Biochemist: How does a binder cover greasy side chains while accommodating the charged groups around them? That is the problem at this site on a Spirochaetota two-component response regulator, possibly one domain of it.

Target: MNNLKVLIIDDEELIRESLCDFLVDLDYTVGLSSSGEEGLHEIKTGDYDIAIIDMTLPDMNGEEFIEKAHVLNQKIKFIVHTGYTGYSPPENLIKIGITNKSVLIKPVINMQNIITLIEELVKT

Starting 94-residue minibinder: QNFYDKQKKKIKETFEEIEKLIEELAKQRAIKKKHPDDPEPKKIFRKKKRKFIYYFAQLKDYLKELLKHEGNNDELKEMIEKIEKKFKKALGLQ

Predicted structure:
Amino acid sequence: MNNLKVLIIDDEELIRESLCDFLVDLDYTVGLSSSGEEGLHEIKTGDYDIAIIDMTLPDMNGEEFIEKAHVLNQKIKFIVHTGYTGYSPPENLIKIGITNKSVLIKPVINMQNIITLIEELVKT
Amino acid sequence: QNFYDKQKKKIKETFEEIEKLIEELAKQRAIKKKHPDDPEPKKIFRKKKRKFIYYFAQLKDYLKELLKHEGNNDELKEMIEKIEKKFKKALGLQ
């Protein structure tokens, strides 16, 4: 069940590349974006199933990104990848289907948690 | 202070995992070198290396963000420098 296409949106190259290598090794198709605008372009032109999004982007906040991305692709699922330990999705993101279960707080110690979350999100 | 104390535990746990990965990388590098025609040791090394890079990059990013909030904190500066040195040594860059 690794026909899934995952977009990683994070401005930190080491995080993007290491996550990409991990997911590709498990037969995911992976796109990379270093900014919100680049990510929105990828979502508009690609057929992604999952977006892993850093909430601190250089050009827009991550919640703005998610709202715009959802308009472009209503089926895409989101994993929030944030360093803010107190993060809780606001009401407008909850309506899109993002819950506290959609959030991975940096640093993520067990990379398998990422896979578990992807598998849970695509079942819905 | 209480906020920083809670973050210290998370930082310590992540640092301990990075230390374990550094030890594992050193051991796996030796195995890989002893068996250059066997793809399995090389594959195991690559998987451990990417895991190390991921944990390192996340911790470094987290510490830098925490330093911005804490201002001029020498303990955090020392942790960032220590992790940078360990990263370079683990990858054979220094």
């Amino acid at each position: 069940m690794n026909n899934l296409k995952v977009l990683i949106i994070d401005d930190e190259e080491l995080i993007r590349e290491s996550l990409c290598d991990f997911l590709v090794d498990l037969d995911y198709t992976v796109g990379l974006s270093s900014s919100g605008e680049e990510g929105l372009h990828e979502i508009k032109t690609g057929d992604y199933d999952i977006a892993i999004i850093d909430m601190t982007l250089p050009d827009m906040n991550g919640e703005e990104f998610i709202e715009k991305a959802h308009v472009l692709n209503q089926k895409i699922k989101f994993i929030v990848h944030t360093g803010y330990t107190g993060y809780s999705p606001p009401e407008n993101l909850i309506k899109i289907g993002i819950t506290n279960k959609s959030v991975l707080i940096k640093p993520v110690i067990n990379m398998q948690n990422i896979i578990t979350l992807i598998e849970e999100l695509v079942k819905t | 202070q209480n906020f920083y104390d809670k973050q210290k535990k998370k930082i310590k746990e992540t640092f301990e995992e990075i230390e374990k990965l550094i030890e594992e990388l050193a051991k796996q590098r030796a195995i890989k070198k002893k068996h250059p025609d066997d793809p399995e040791p090389k594959k195991i090394f690559r998987k451990k290396k990417r895991k190390f890079i991921y944990y390192f990059a996340q911790l470094k990013d987290y510490l830098k963000e925490l330093l911005k909030h804490e201002g001029n904190n020498d303990e955090l500066k020392e942790m960032i420098e220590k992790i940078e040195k360990k990263f370079k040594k683990a990858l054979g860059l220094q």

Structural biologist: Burying nonpolar surface generally pays, but stripping water from charges costs energy. All structures and binding effects here are computed, not measured.

Biochemist: Changes always refer to the binder. What does Y54R do?

Structural biologist: Y54, on helix 2, touches target L19, M111 and I114 and hydrogen-bonds to H81. Arginine ranks far worse, with no reliable binding arrangement. Burying charge in this greasy patch is probably costly.

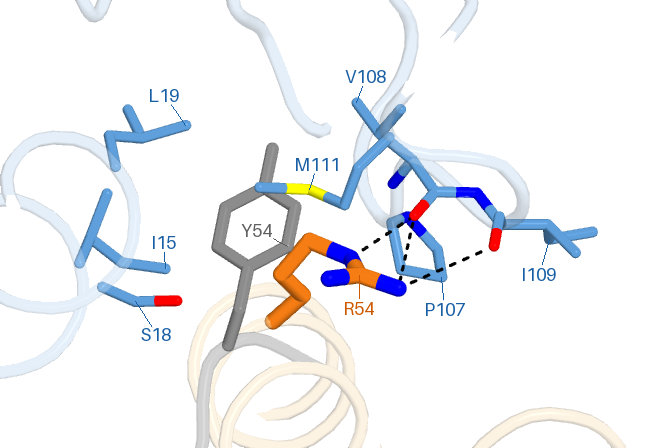
Y54R near target L19, V108 and M111, with the old side chain gray, the new orange and target residues blue. Here and below, any dashes link polar atoms that lie close in one sampled model; the discussion ignores those that don't recur across predictions.

Biochemist: And K10I+K51F?

Structural biologist: K10, on helix 1, contacts target P107 and the K106 backbone; binder K51 grazes target M111. The ranking hardly moves. I10 loses its contacts while F51 meets target I109 and M111, possibly an even trade.

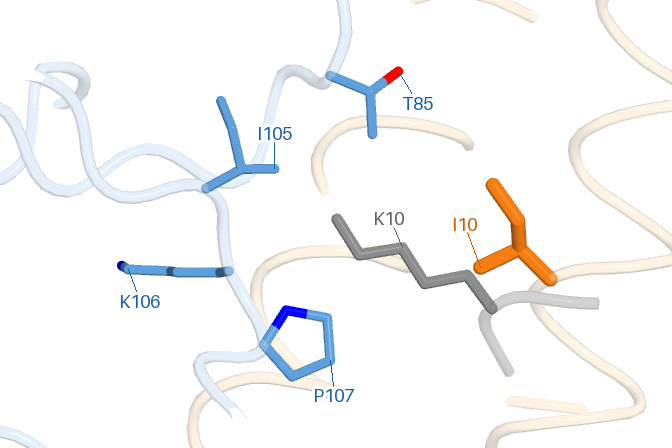
K10I beside target K106 and P107.

Biochemist: What about F56Y+Q58E, on helix 2?

Structural biologist: F56 rests on target L14; Q58 hydrogen-bonds to target H81 and the V108 backbone. The calculation strongly disfavors the pair and cannot place the binder confidently. A buried carboxylate may be responsible, though neither change is isolated.

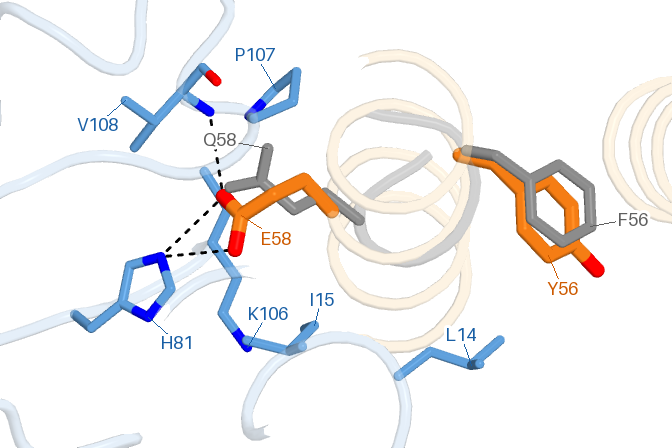
F56Y+Q58E near target L14, H81 and V108.

Biochemist: How does R46N+R50Y+Y62F fare?

Structural biologist: Both arginines form salt bridges with target D21 and D25, while Y62 skims target T85. This ranks about level. N46 disengages, Y50 hydrogen-bonds to target D25, and F62 meets target T85 and P107, perhaps offsetting the lost bridges.

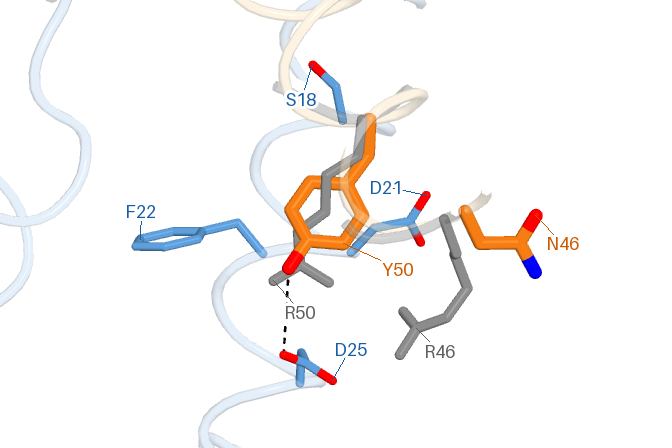
R46N+R50Y facing target D21, F22 and D25.

Biochemist: And R50K+K51M?

Structural biologist: R50 touches target F22 besides those acids; K51 brushes target M111. Predicted affinity is essentially unchanged. K50 still pairs with target D25, M51 finds no stable partner, and binder R46 loses its bridges, suggesting the full network is dispensable.

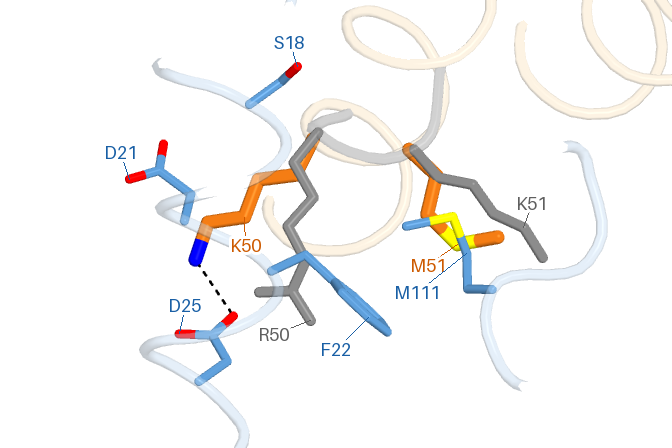
R50K+K51M near target D21, D25 and M111.

Biochemist: What if R50Y comes alone?

Structural biologist: Replacing that acid-paired arginine again ranks about the same. Tyrosine lies against target S18, D21 and F22 and hydrogen-bonds to D25, plausibly substituting for charge pairing. The starting design remains the current lead.

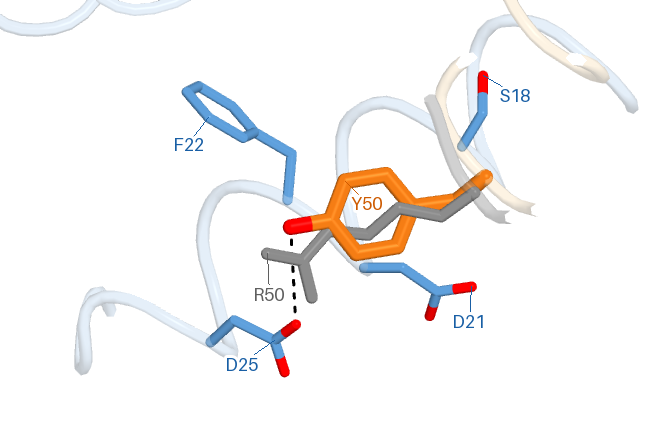
R50Y beside target S18, D21, F22 and D25.

Biochemist: What happens with Y55A?

Structural biologist: Y55, on helix 2, leans on target I109 and hydrogen-bonds to its backbone. Alanine scores above it and is carried forward. It only grazes target P107 and I109, so the contacts don't explain the gain; relief of crowding is one possibility.

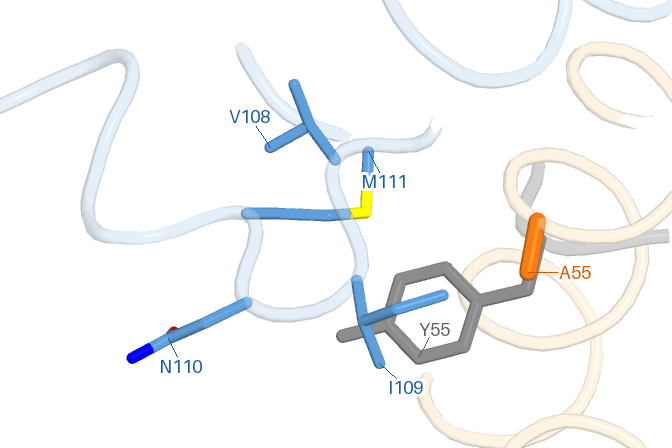
Y55A beside target V108, I109 and M111.

Biochemist: And Q7E+Y54F+D61K?

Structural biologist: Q7 brushes target T85, Y54 occupies the greasy patch, and D61 pairs with target K106 but sits near the acidic target D54. The modelled interface improves greatly, making this the current lead. E7 remains marginal, while F54 keeps most of the packing without bonding to target H81. K61 bridges target D10, D11 and D54, despite nearby K106. Matching that acid cluster is a likely contributor, but the trial cannot apportion credit.

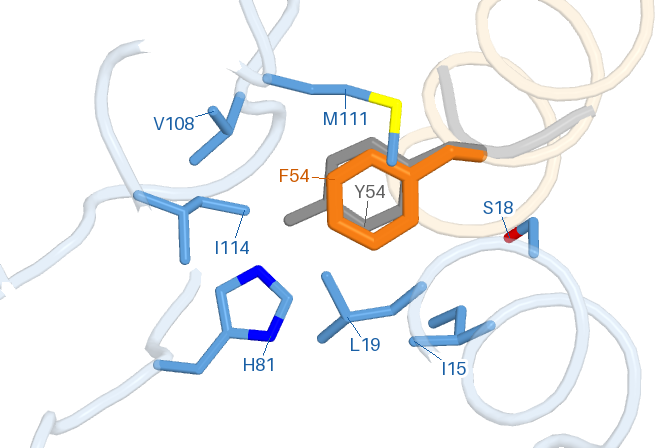
Y54F among target I15, L19, H81 and M111.

Biochemist: What about F3R, on helix 1?

Structural biologist: F3 now rests against target Y84. The change makes no appreciable difference to the ranking. Arginine loses that contact, which presumably contributes little.

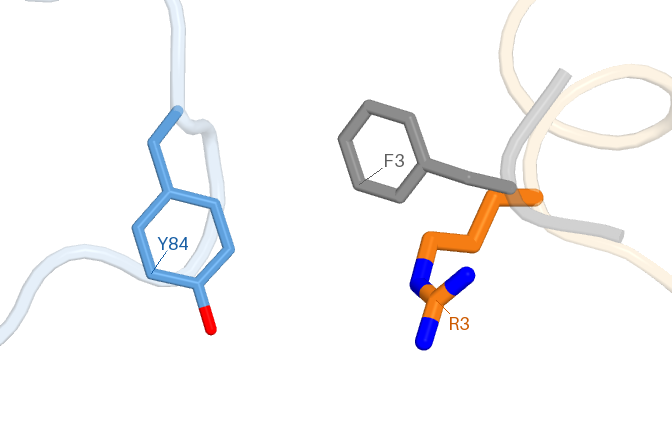
F3R beside target Y84.

Biochemist: And F3W+F54S+Q58D?

Structural biologist: F3 touches target Y84, F54 fills the greasy patch, and Q58 bonds to target H81 and V108. The combination is expected to reduce affinity sharply, and no dependable complex emerges. Losing the ring at 54 and burying an acid at 58 are both suspects.

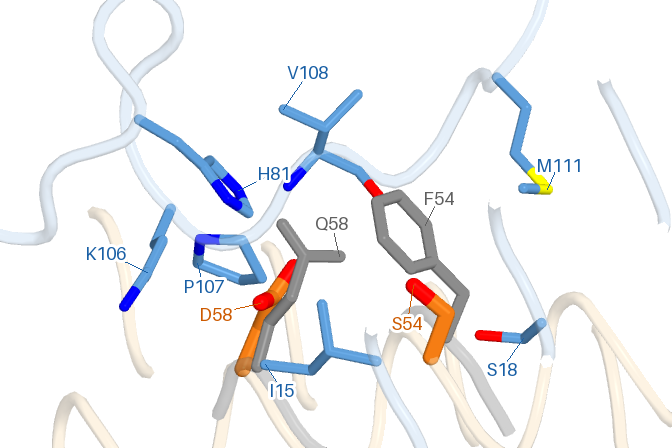
F54S+Q58D laid onto the earlier design's pose, near target I15, H81 and M111.

Biochemist: How about E7S+L21G+Q58R?

Structural biologist: E7 and L21 lightly touch target T85 and I109, respectively; Q58 nestles among target I15, H81, P107 and V108. This scores far below the current lead, without a convincing placement. Arginine may be too large and charged, and glycine may destabilize helix 1.

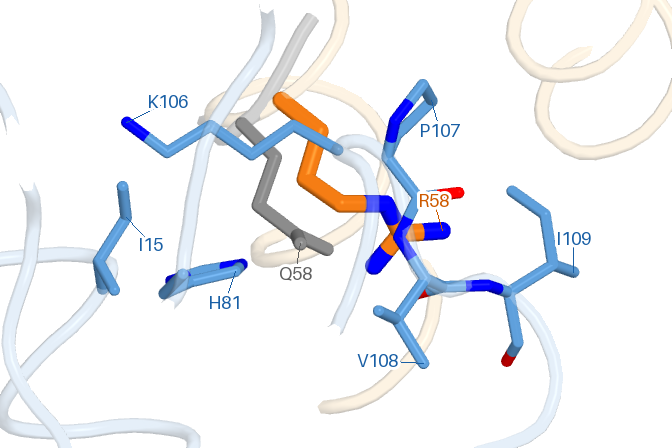
Q58R laid onto the earlier design's pose, near target I15, H81 and V108.

Biochemist: And Q58L by itself?

Structural biologist: It replaces the same glutamine and its two hydrogen bonds. Leucine is heavily disfavored by the calculation, leaving the binding mode uncertain. Its forked end may fit too poorly to repay the lost bonds.

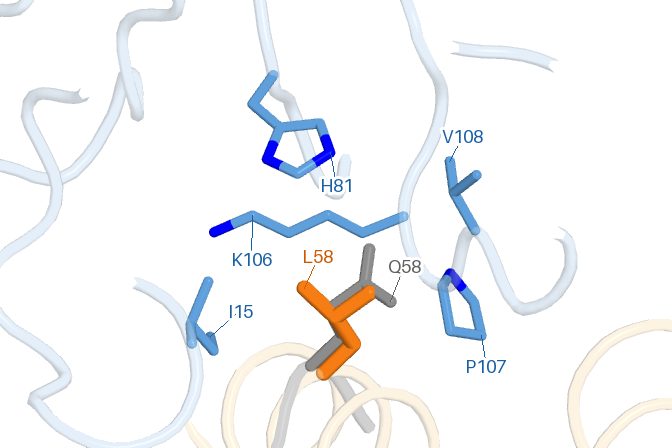
Q58L among target I15, H81, P107 and V108.

Biochemist: What does Q58V+I83L give?

Structural biologist: Q58 has those same partners; I83, on helix 3, has no lasting target contact. The pair ranks better and becomes the current lead. V58 sits against target I15, P107 and I109, while L83 stays off the interface. So glutamine's hydrogen bonds appear replaceable. Compact, neutral valine may fit where leucine and charged residues don't, although I83L could contribute through the fold.

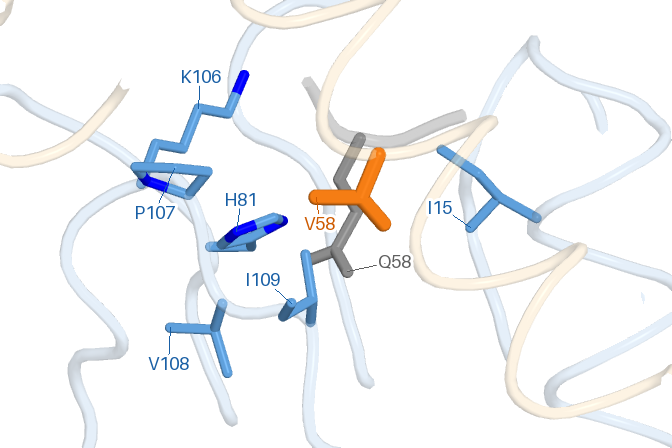
Q58V among target I15, P107 and I109.

Biochemist: And K49R+M79D+F87R?

Structural biologist: Of these, only F87, on helix 3, reaches the target, grazing L14. The result is roughly a tie. None of the replacements holds a target contact, which probably explains the indifference.

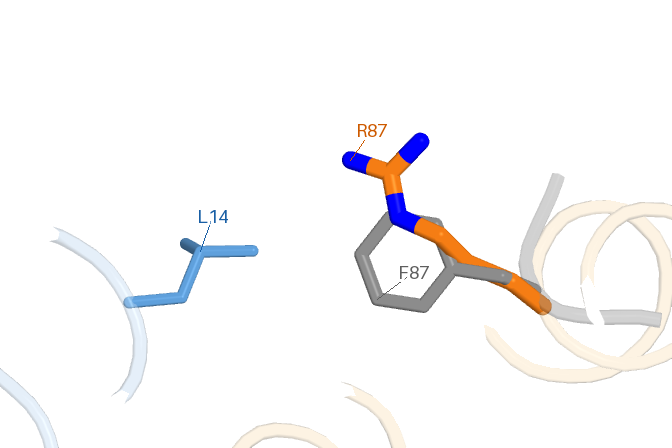
F87R near target L14.

Biochemist: What about K49R alone?

Structural biologist: K49, on helix 2, lacks a regular target partner. Expected affinity stays about level. Arginine finds no partner either and preserves the charge, so little seems to change.

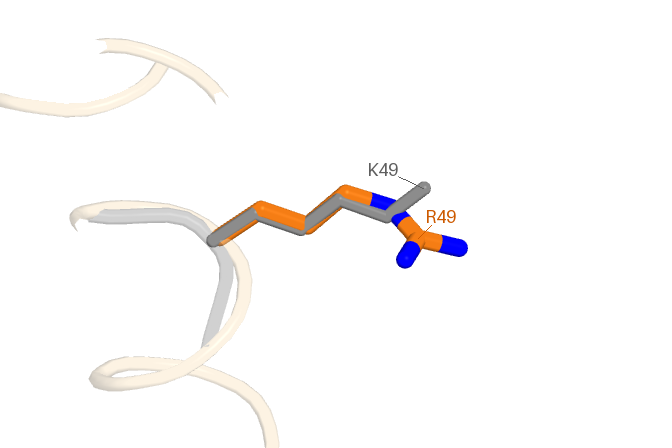
K49R, with no target residue close enough to draw.

Biochemist: How does A55G+A57L do?

Structural biologist: A55 now touches target I109, and A57 meets target L14 and I15. The modelled interface deteriorates markedly. G55 scarcely reaches its partner; L57 keeps both of its own, but binder I53 and F56 lose target L14. Leucine may wedge the surfaces apart, and glycine may loosen helix 2.

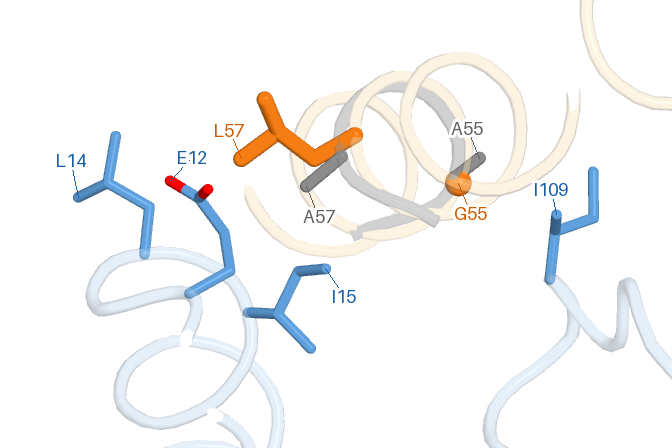
A55G+A57L near target L14, I15 and I109.

Biochemist: And E19A+Y62D?

Structural biologist: E19, on helix 1, is off the interface, whereas Y62 lies against target Y84, K106 and P107. This ranks far worse. A19 remains uninvolved, D62 retains only target K106, and binder E7 and K10 lose hydrogen bonds to target T85. Lost aromatic packing is the likelier cause, though it isn't isolated.

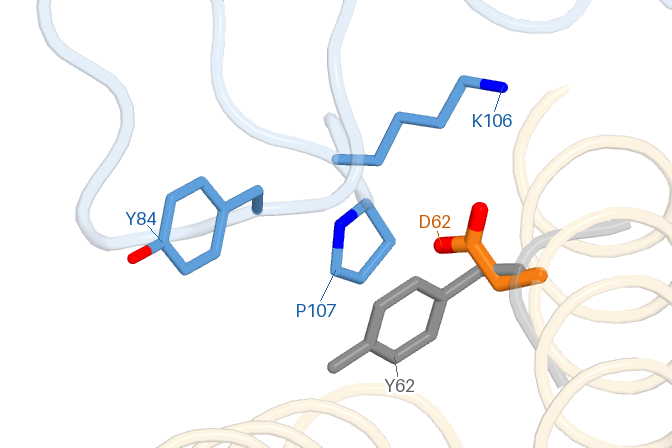
Y62D beside target Y84, K106 and P107.

Biochemist: Which design comes out best overall?

Structural biologist: The one carrying Q7E+Y54F+Y55A+Q58V+D61K+I83L. It scores far above the start, with a confidently predicted interface.

Final sequence: QNFYDKEKKKIKETFEEIEKLIEELAKQRAIKKKHPDDPEPKKIFRKKKRKFIFAFAVLKKYLKELLKHEGNNDELKEMIEKLEKKFKKALGLQ

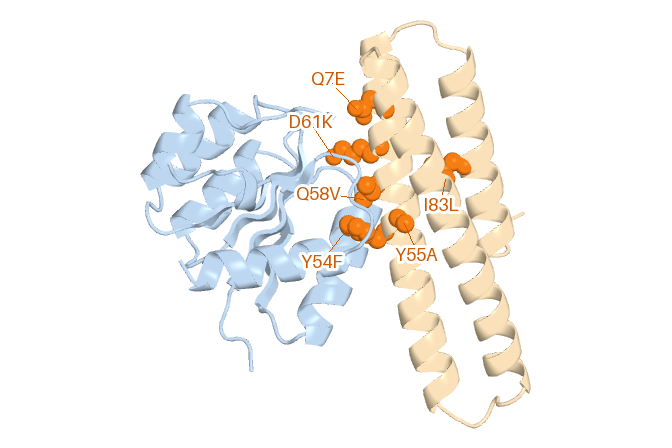
The final complex, with the target pale blue, the binder pale orange and side chains differing from the start as orange spheres.

Biochemist: So what does this target want from a binder?

Structural biologist: The predictions favor a closely fitted nonpolar face on helix 2, with complementary charge alongside. That means an aromatic ring at 54 against target I15, L19 and M111, alanines at 55 and 57, and compact valine at 58. They also favor lysine at 61 facing target D10, D11 and D54, and an aromatic at 62 near target P107. Several of these preferences rest on combined changes.

Binder positions 3, 46, 49 and 50 appear more forgiving. The predictions argue against charge at 54 or 58, leucine at 58 and, more tentatively, serine at 54, bulk at 57, glycine within the helices and aspartate at 62.